Substitutions in a nanobody directed at a bacterial DUF2200 family protein

The nanobody covers a largely helical surface near the N terminus of its target, a bacterial DUF2200 family protein, where nonpolar side chains lie among acidic and basic ones. All structures and changes in binding described here are computed predictions, and none has been measured.

Target sequence: MDRNGRIYDTAFADVYPLYVAKAERKGHTRAEVDTVITWLTGYDDARLADHLAARTSFRDFFAAAELNPRASLVTGVICGVRIEELDDELMQQIRRLDKLVDEVARGRAMSKVLREG

Starting nanobody sequence: EVQLVESGGGLVQPGGSLTLSCAASGFTFSDYVMAWYRQAPGKKRELVAYITPKGTTIYMKSVKGRFTISRDNAKNSVYLQMNSLRAEDTAVYYCAAGREPYGPRYWGQGTLVTVSS

Computed backbone of the complex, before any changes:
């Protein structure tokens, strides 16, 4: 069974600490994780905290987001999936976040992670 | 077999203190993000606090400054020190463990905390 559909109804709060832990294993920080989340979604720290407290689903989390205009530059393979080939926009946005966190964990310069050149 | 066993719940007066413990087995404890959740009757289960393998902690706004999450990797245990307890803290408290963003999450059976005069 494809587990991707189950992620849509999963609370973002249940996954967020796992993103933080991934970055920390590689010597990176919660602040760096928050930077890529807020960059991608347009949320400020207060809105992010509200979603965590409310246990907002991934579906609703991204539905309320004002995606960064440069989000489409987040391409390539993550979790065995090529982002730009995904048909489902919600899954594409989730995989873009996965990719950004992976890049932070791998130590890519933040200007490059945020596609700033 | 994975097990998370909570203990330390009980009846306590408002303003009082209580320490919850969660003993873990069946997985590599030091690799997991550990968390406390709570569920009051008729309410949705909500995150209380989490702690990453590296010790980064995050708290719900309503408990920050009153509750402290900690872990002891040698004892495969996570703790929640609850101070300045209020009636609204009354809930079943659950220990939870996660490692990968989309992997299984393990849950304990819960321990009841009642804050009443």
């Amino acid at each position: 069974m494809d587990r991707n559909g189950r992620i849509y109804d999963t609370a973002f709060a249940d996954v967020y600490p796992l993103y933080v832990a991934k970055a920390e294993r590689k010597g990176h920080t919660r602040a760096e994780v928050d930077t890529v989340i807020t960059w991608l979604t347009g949320y400020d720290d207060a809105r992010l905290a509200d979603h965590l407290a409310a246990r907002t689903s991934f579906r609703d989390f991204f539905a309320a987001a004002e995606l960064n205009p440069r989000a489409s530059l987040v391409t390539g393979v993550i979790c065995g999936v090529r982002i730009e080939e995904l048909d489902d926009e919600l899954m594409q946005q989730i995989r873009r976040l996965d990719k950004l966190v992976d890049e932070v964990a791998r130590g890519r310069a933040m200007s490059k992670v945020l596609r700033e050149g | 077999e994975v097990q998370l066993v909570e203990s330390g719940g009980g009846l306590v007066q408002p303003g009082g203190s209580l320490t919850l413990s969660c003993a873990a087995s069946g997985f590599t404890f030091s690799d997991y993000v550990m968390a406390w959740y709570r569920q009051a009757p008729g309410k949705k289960r909500e995150l209380v606090a989490y702690i990453t393998p590296k010790g980064t902690t995050i708290y719900m706004k309503s408990v920050k400054g009153r509750f402290t999450i900690s872990r002891d990797n040698a004892k495969n245990s996570v703790y929640l020190q609850m101070n300045s307890l209020r009636a609204e803290d009354t809930a079943v408290y659950y220990c939870a463990a996660g490692r990968e963003p989309y992997g299984p999450r393990y849950w304990g059976q819960g321990t009841l905390v009642t804050v009443s005069s």

Numbering is sequential along each chain and follows no antibody scheme. Initially, binder Val33 in CDR1, the first complementarity-determining loop, rests against target Pro17 and Leu18. CDR2 covers target Tyr16, Pro17, Ala21, Glu24 and Arg30, with binder Thr52 and Thr56 hydrogen-bonded to the glutamate. Binder Tyr37 and Arg105 hydrogen-bond to target Asp14, the latter to its backbone, and binder Arg45 makes a backbone hydrogen bond to target Arg55. Each mutant is made from and compared with the reference, meaning the best design so far.

1. The CDR2 substitution p.Lys54Arg reduces predicted binding, so the starting design remains the reference. Binder Lys54 lies against target Glu24, whereas the mutant cannot be placed reliably on the target. Arginine keeps the positive charge but ends in a broader, planar group, which suggests that charge alone does not determine what suits this position.

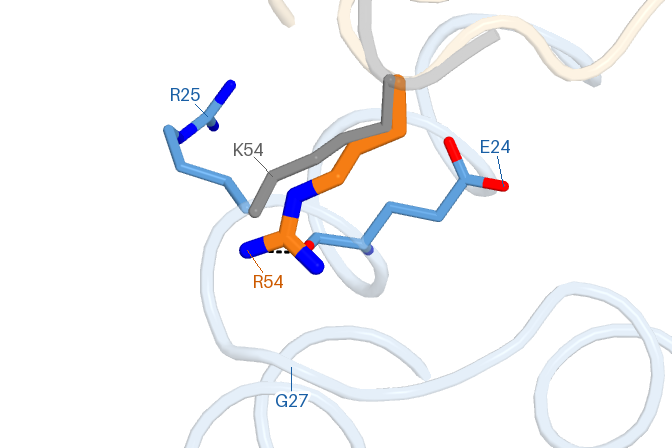
The p.Lys54Arg site, with the old side chain in gray, the new one in orange and target Glu24, Arg25 and Gly27 in blue. Only one of the repeated predictions is pictured each time, with dashes for its possible hydrogen bonds; the text counts only contacts that most of the models share.

2. With p.Tyr50Trp and p.Thr52Met together in CDR2, the nanobody is predicted to bind far worse, and neither is kept. In the reference, binder Tyr50 leans on target Tyr16 and Pro17, while binder Thr52 fits against target Ala21 and Glu24 and hydrogen-bonds to the latter. The mutant's binding geometry is uncertain. Both side chains grow and methionine lacks the threonine hydroxyl, so either crowding or a lost hydrogen bond could contribute.

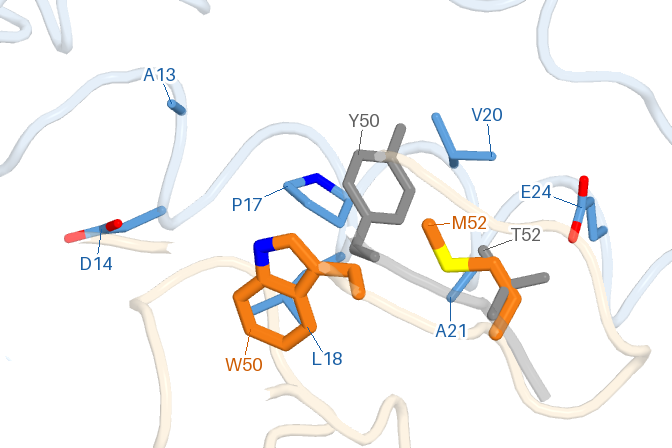
Substitutions p.Tyr50Trp and p.Thr52Met, with target residues including Pro17, Ala21 and Glu24.

3. On its own, p.Thr52Asn scores far below the reference and is discarded. No dependable pose shows what replaces the threonine's contacts with target Ala21 and Glu24. Asparagine can also donate hydrogen bonds, so polarity appears insufficient. The site probably favors the compact shape of threonine, which offers a hydroxyl and a methyl group close to the backbone.

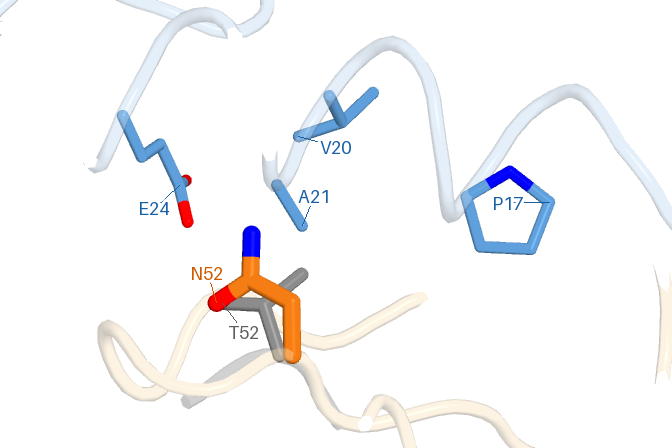
The p.Thr52Asn mutant laid onto the reference pose, beside target Pro17, Val20, Ala21 and Glu24.

4. Further along CDR2, p.Ile58Asp greatly improves predicted binding, and this mutant becomes the reference. Isoleucine lies against target Arg30, whereas aspartate only grazes it. Hydrogen bonds appear elsewhere, from binder Tyr50 to target Arg30 and from binder Tyr102 in CDR3 to target Arg95. A negative charge near the arginine plausibly suits this site better than a hydrocarbon does, even with little direct contact.

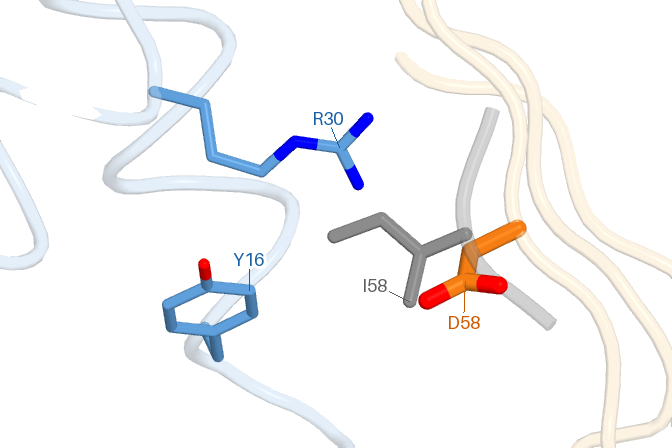
Substitution p.Ile58Asp, shown with target Tyr16 and Arg30.

5. Predicted binding is essentially unchanged by p.Lys54His, and the reference keeps its lysine. Histidine preserves the contact with target Glu24 and adds a hydrogen bond to its backbone, while the bond between binder Tyr50 and target Arg30 disappears. These changes may offset each other. Because histidine is mostly neutral, a full positive charge seems dispensable here.

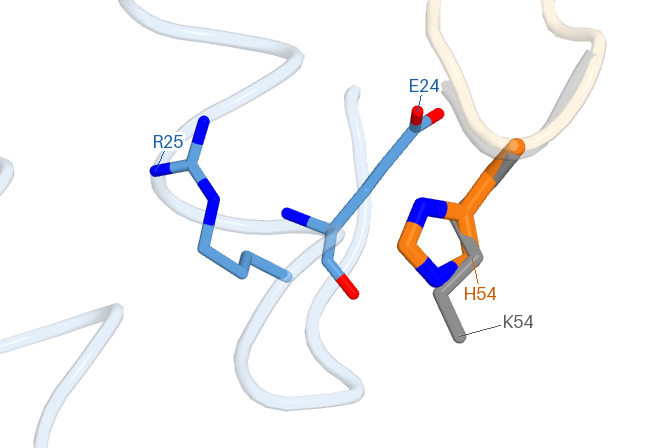
A view of p.Lys54His next to target Glu24 and Arg25.

6. The mutant combining p.Tyr50Met and p.Thr57Gln in CDR2 is much less likely to bind, by the model, and is set aside. Binder Tyr50 normally meets target Pro17 and hydrogen-bonds to target Arg30, which binder Thr57 only brushes. The new side chains cannot be positioned with confidence. Loss of the aromatic ring is a reasonable explanation, but its effect cannot be separated from that of the glutamine.

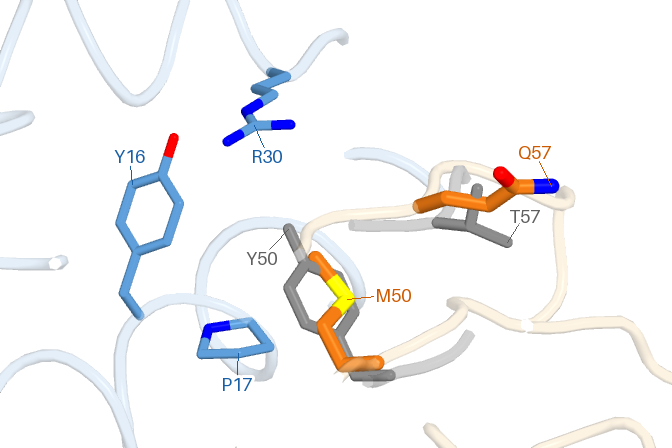
Substitutions p.Tyr50Met and p.Thr57Gln near target Tyr16, Pro17 and Arg30.

7. Pairing p.Thr52Lys with p.Lys54Tyr sharply reduces predicted binding, and the reference stands. The original residues both engage target Glu24, and binder Thr52 also touches target Ala21, but the mutant yields no trustworthy arrangement. Although lysine could in principle pair with the glutamate, it may be too long for the space threonine occupies. The bulky tyrosine may contribute as well.

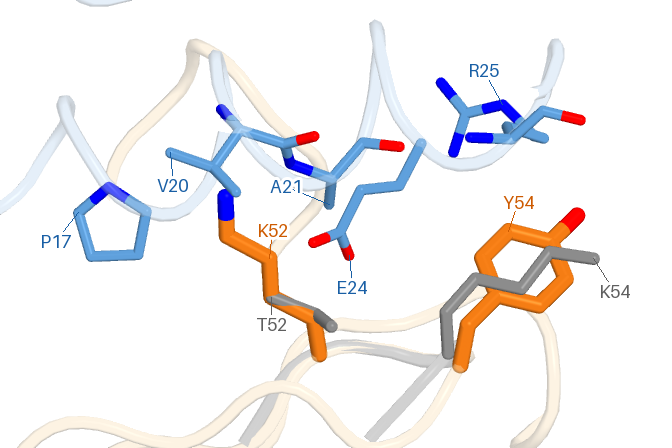
The mutant carrying p.Thr52Lys and p.Lys54Tyr laid onto the reference pose, with target residues including Ala21, Glu24 and Arg25.

8. The p.Asp58Trp mutant is predicted to bind much worse, so aspartate stays. Despite its size, tryptophan makes only glancing contact with target Arg30, Leu52 and Ala53. The hydrogen bonds from binder Tyr50 to target Arg30 and from binder Tyr102 to target Arg95 are lost. A close approach of like charges, binder Arg99 and target Arg25, also disappears, but apparently does not make up for losing the acidic group and those bonds.

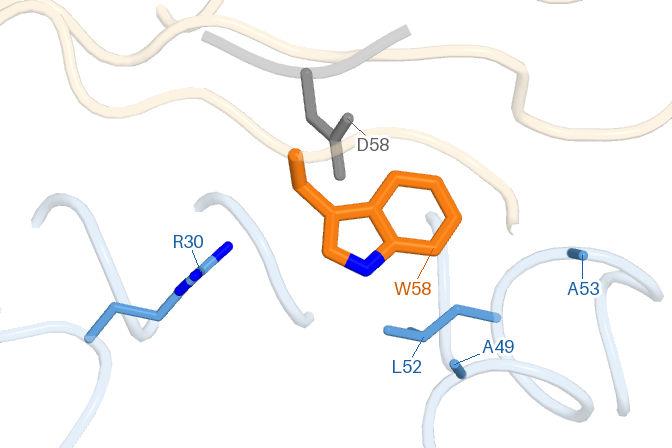
Substitution p.Asp58Trp with target Arg30, Ala49, Leu52 and Ala53.

9. Together, p.Tyr50Val and p.Lys54Ser score far below the reference and are not carried forward. Both shorten side chains that reach the target, the tyrosine at Pro17 and Arg30 and the lysine at Glu24. The modelled complex is too uncertain to assign new contacts. The smaller residues may fall short of the helix, though neither can be blamed individually.

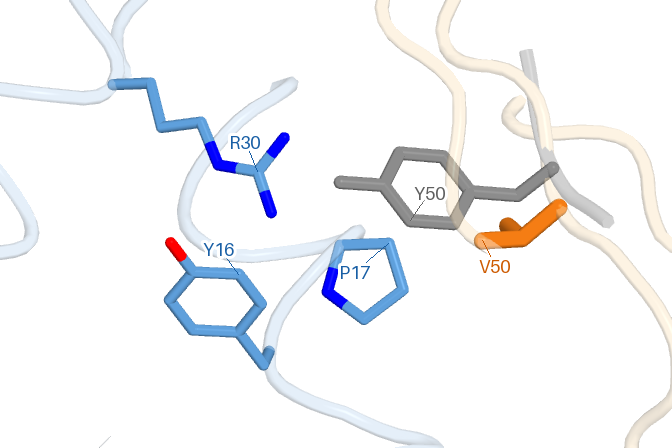
The p.Tyr50Val site, with target Tyr16, Pro17 and Arg30.

10. With p.Asp31Glu in CDR1 and p.Gly98Ala in CDR3, predicted binding is improved, and both enter the reference. Binder Asp31 skims target Arg25, whereas the glutamate has no consistent partner, and position 98 remains in marginal contact with target Leu18. Binder Arg99 no longer lies close to target Arg25, but the hydrogen bonds from binder Tyr50 to target Arg30 and binder Tyr102 to target Arg95 are lost. The contacts do not clearly explain the gain; reduced repulsion or a stiffer CDR3 is possible.

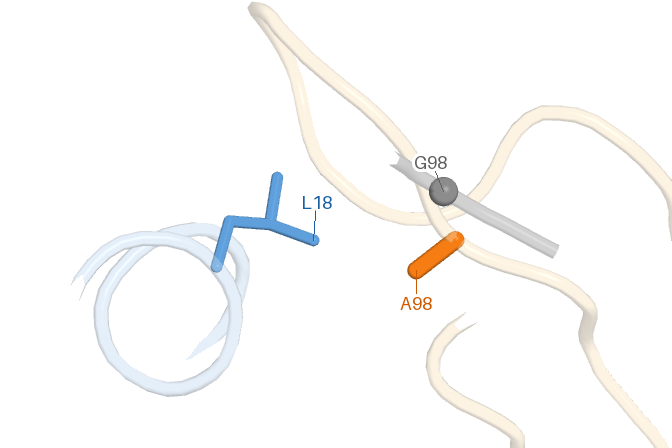
Substitution p.Gly98Ala beside target Leu18.

11. Combining p.Asp58Ile in CDR2 with p.Glu100Asp in CDR3 greatly reduces predicted binding, and the pair is dropped. In the current reference, binder Asp58 forms a salt bridge with target Arg30, which isoleucine exchanges for packing against target Tyr16 and Arg30. Position 100 keeps a faint contact with target Leu18 and loses one with Lys22. Binder Tyr50, Thr52 and Met60 gain packing against target Tyr16, Glu24 and Leu52, respectively. The lost charge pair probably outweighs these additions, consistent with mutant 4.

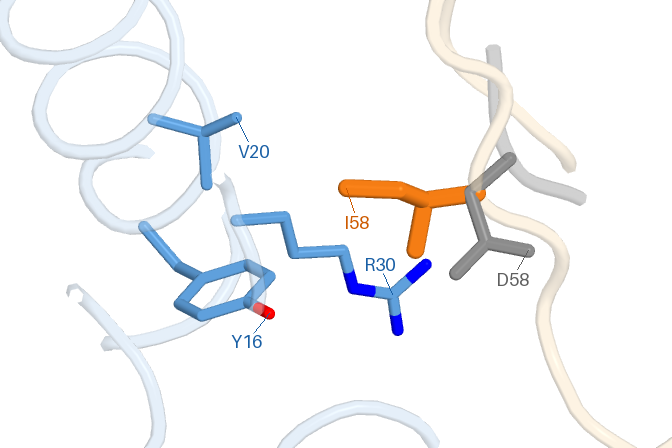
The p.Asp58Ile site, with target Tyr16, Val20 and Arg30.

12. When p.Asp58Ile is accompanied instead by p.Pro101Ile in CDR3, the mutant scores far below the reference and is not retained. The salt bridge again gives way to packing against target Tyr16 and Arg30. Binder Pro101 lightly touches target Ile7 and Val15, and its replacement adds only a slight contact with Leu18. Removal of aspartate is the likely common cause, although losing proline could also loosen the loop.

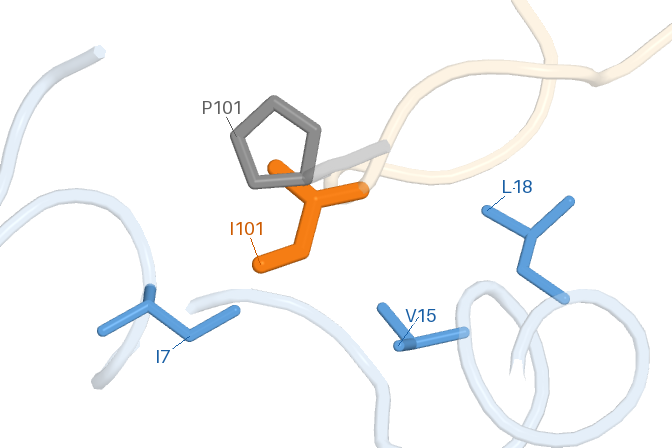
Substitution p.Pro101Ile among target Ile7, Val15 and Leu18.

13. Introduced into the current reference, p.Lys54Arg gives a mutant predicted to bind worse, and lysine is kept. This time the arginine can be placed: it lies against target Glu24, as lysine does, and adds a hydrogen bond to that residue's backbone. These contacts do not account for the decline, but its direction agrees with mutant 1.

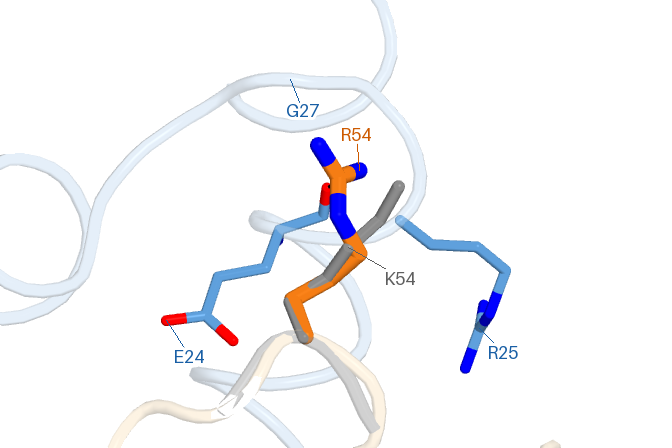
A view of p.Lys54Arg with target Glu24, Arg25 and Gly27.

14. The CDR3 substitution p.Arg99Ser makes the nanobody more likely to bind, by the model, and this mutant becomes the reference. Both side chains scarcely reach target Leu18, but binder Tyr50 regains its hydrogen bond to target Arg30. The benefit may be indirect, since serine removes a long, positively charged side chain near a target helix that carries Lys22 and Arg25.

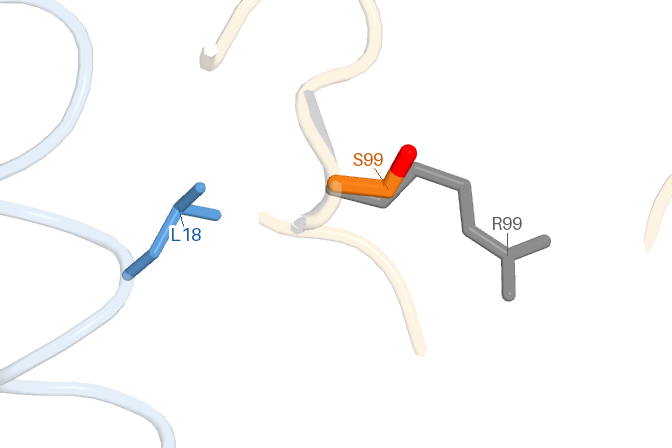
Substitution p.Arg99Ser next to target Leu18.

15. Predicted binding falls steeply with p.Tyr50Leu alone, leaving the reference in place. Tyrosine contacts target Pro17 and hydrogen-bonds to target Arg30, while the leucine mutant has no well-defined placement. Hydrophobicity therefore seems insufficient. Aromatic rings often stack favorably on proline, and the ring may matter more than the hydrogen bond, which mutants 5 and 10 lose without a net penalty.

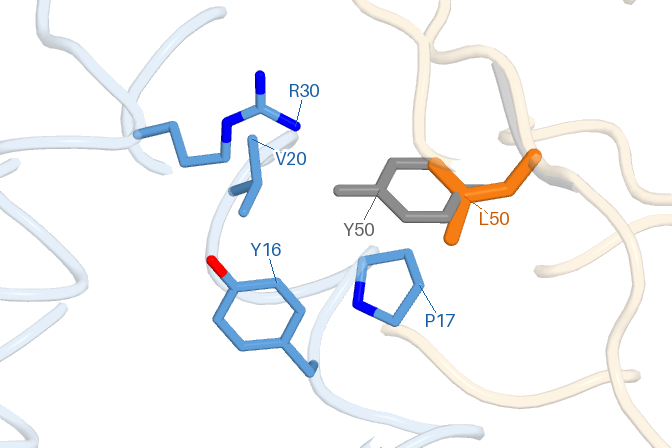
The p.Tyr50Leu mutant laid onto the reference pose, with target Tyr16, Pro17, Val20 and Arg30.

16. In CDR3, p.Tyr102Phe leaves predicted binding about the same and is not adopted. Tyrosine rests against target Arg6 and Ile7, and phenylalanine keeps both contacts while also reaching target Asp2. The shared ring appears to provide the packing, with little contribution from the hydroxyl.

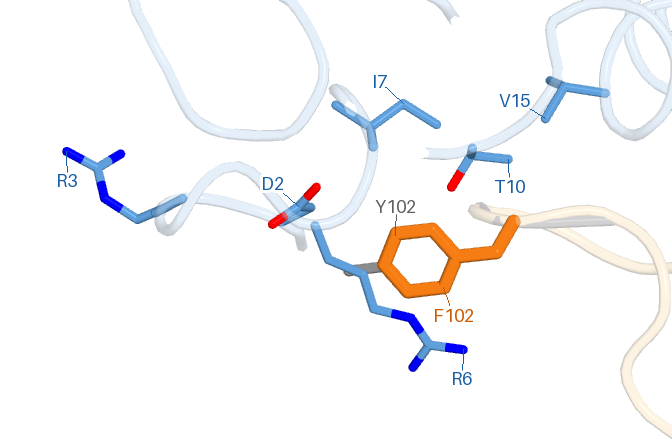
Substitution p.Tyr102Phe, with target residues including Asp2, Arg6 and Ile7.

The best design overall is mutant 14, which carries p.Asp31Glu, p.Ile58Asp, p.Gly98Ala and p.Arg99Ser. It is predicted to bind far better than the starting nanobody, and its interface is modelled with confidence.

Final nanobody sequence: EVQLVESGGGLVQPGGSLTLSCAASGFTFSEYVMAWYRQAPGKKRELVAYITPKGTTDYMKSVKGRFTISRDNAKNSVYLQMNSLRAEDTAVYYCAAASEPYGPRYWGQGTLVTVSS

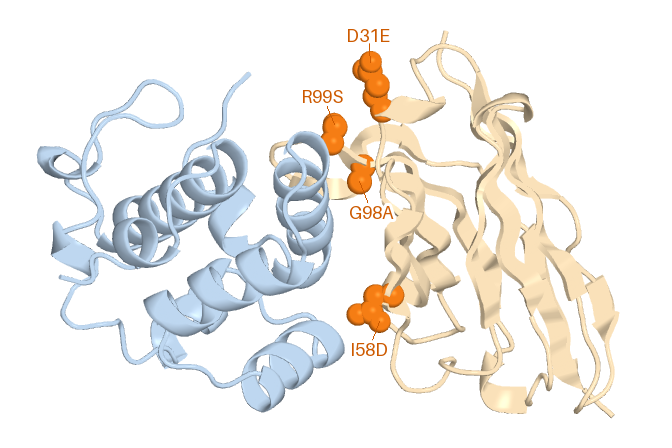
The whole final complex, with the target in pale blue, the binder in pale orange and side chains that differ from the start as orange spheres.

The predictions favor a binder whose CDR2 matches the target helix in shape and charge. Binder Asp58, the source of the largest predicted gain, pairs with target Arg30, which also forms hydrogen bonds with binder Tyr50 and the backbone at Thr57. Position 50 favors tyrosine against target Pro17. Position 52 favors threonine, which fits beside target Ala21 and joins binder Thr56 in bonding to target Glu24. Lysine and histidine serve about equally at position 54.

Outside CDR2, binder Val33 covers target Pro17 and Leu18, and binder Tyr37 in the framework and Pro104 in CDR3 meet target Asp14, although alternatives at these positions are untested. Either tyrosine or phenylalanine at binder position 102 suits target Arg6 and Ile7. At the margin of the interface, the model prefers serine to arginine at position 99 and favors binder Glu31 and Ala98 as a pair.

The predictions argue against isoleucine or tryptophan at binder position 58, arginine at 54, asparagine at 52 and leucine at 50. Other replacements at 50 and 52 also fare poorly, though they are tested only in combination. Extra packing or an added hydrogen bond does not by itself improve predicted binding, and the favored designs keep binder Tyr50 and Thr52 while presenting an acidic side chain to target Arg30.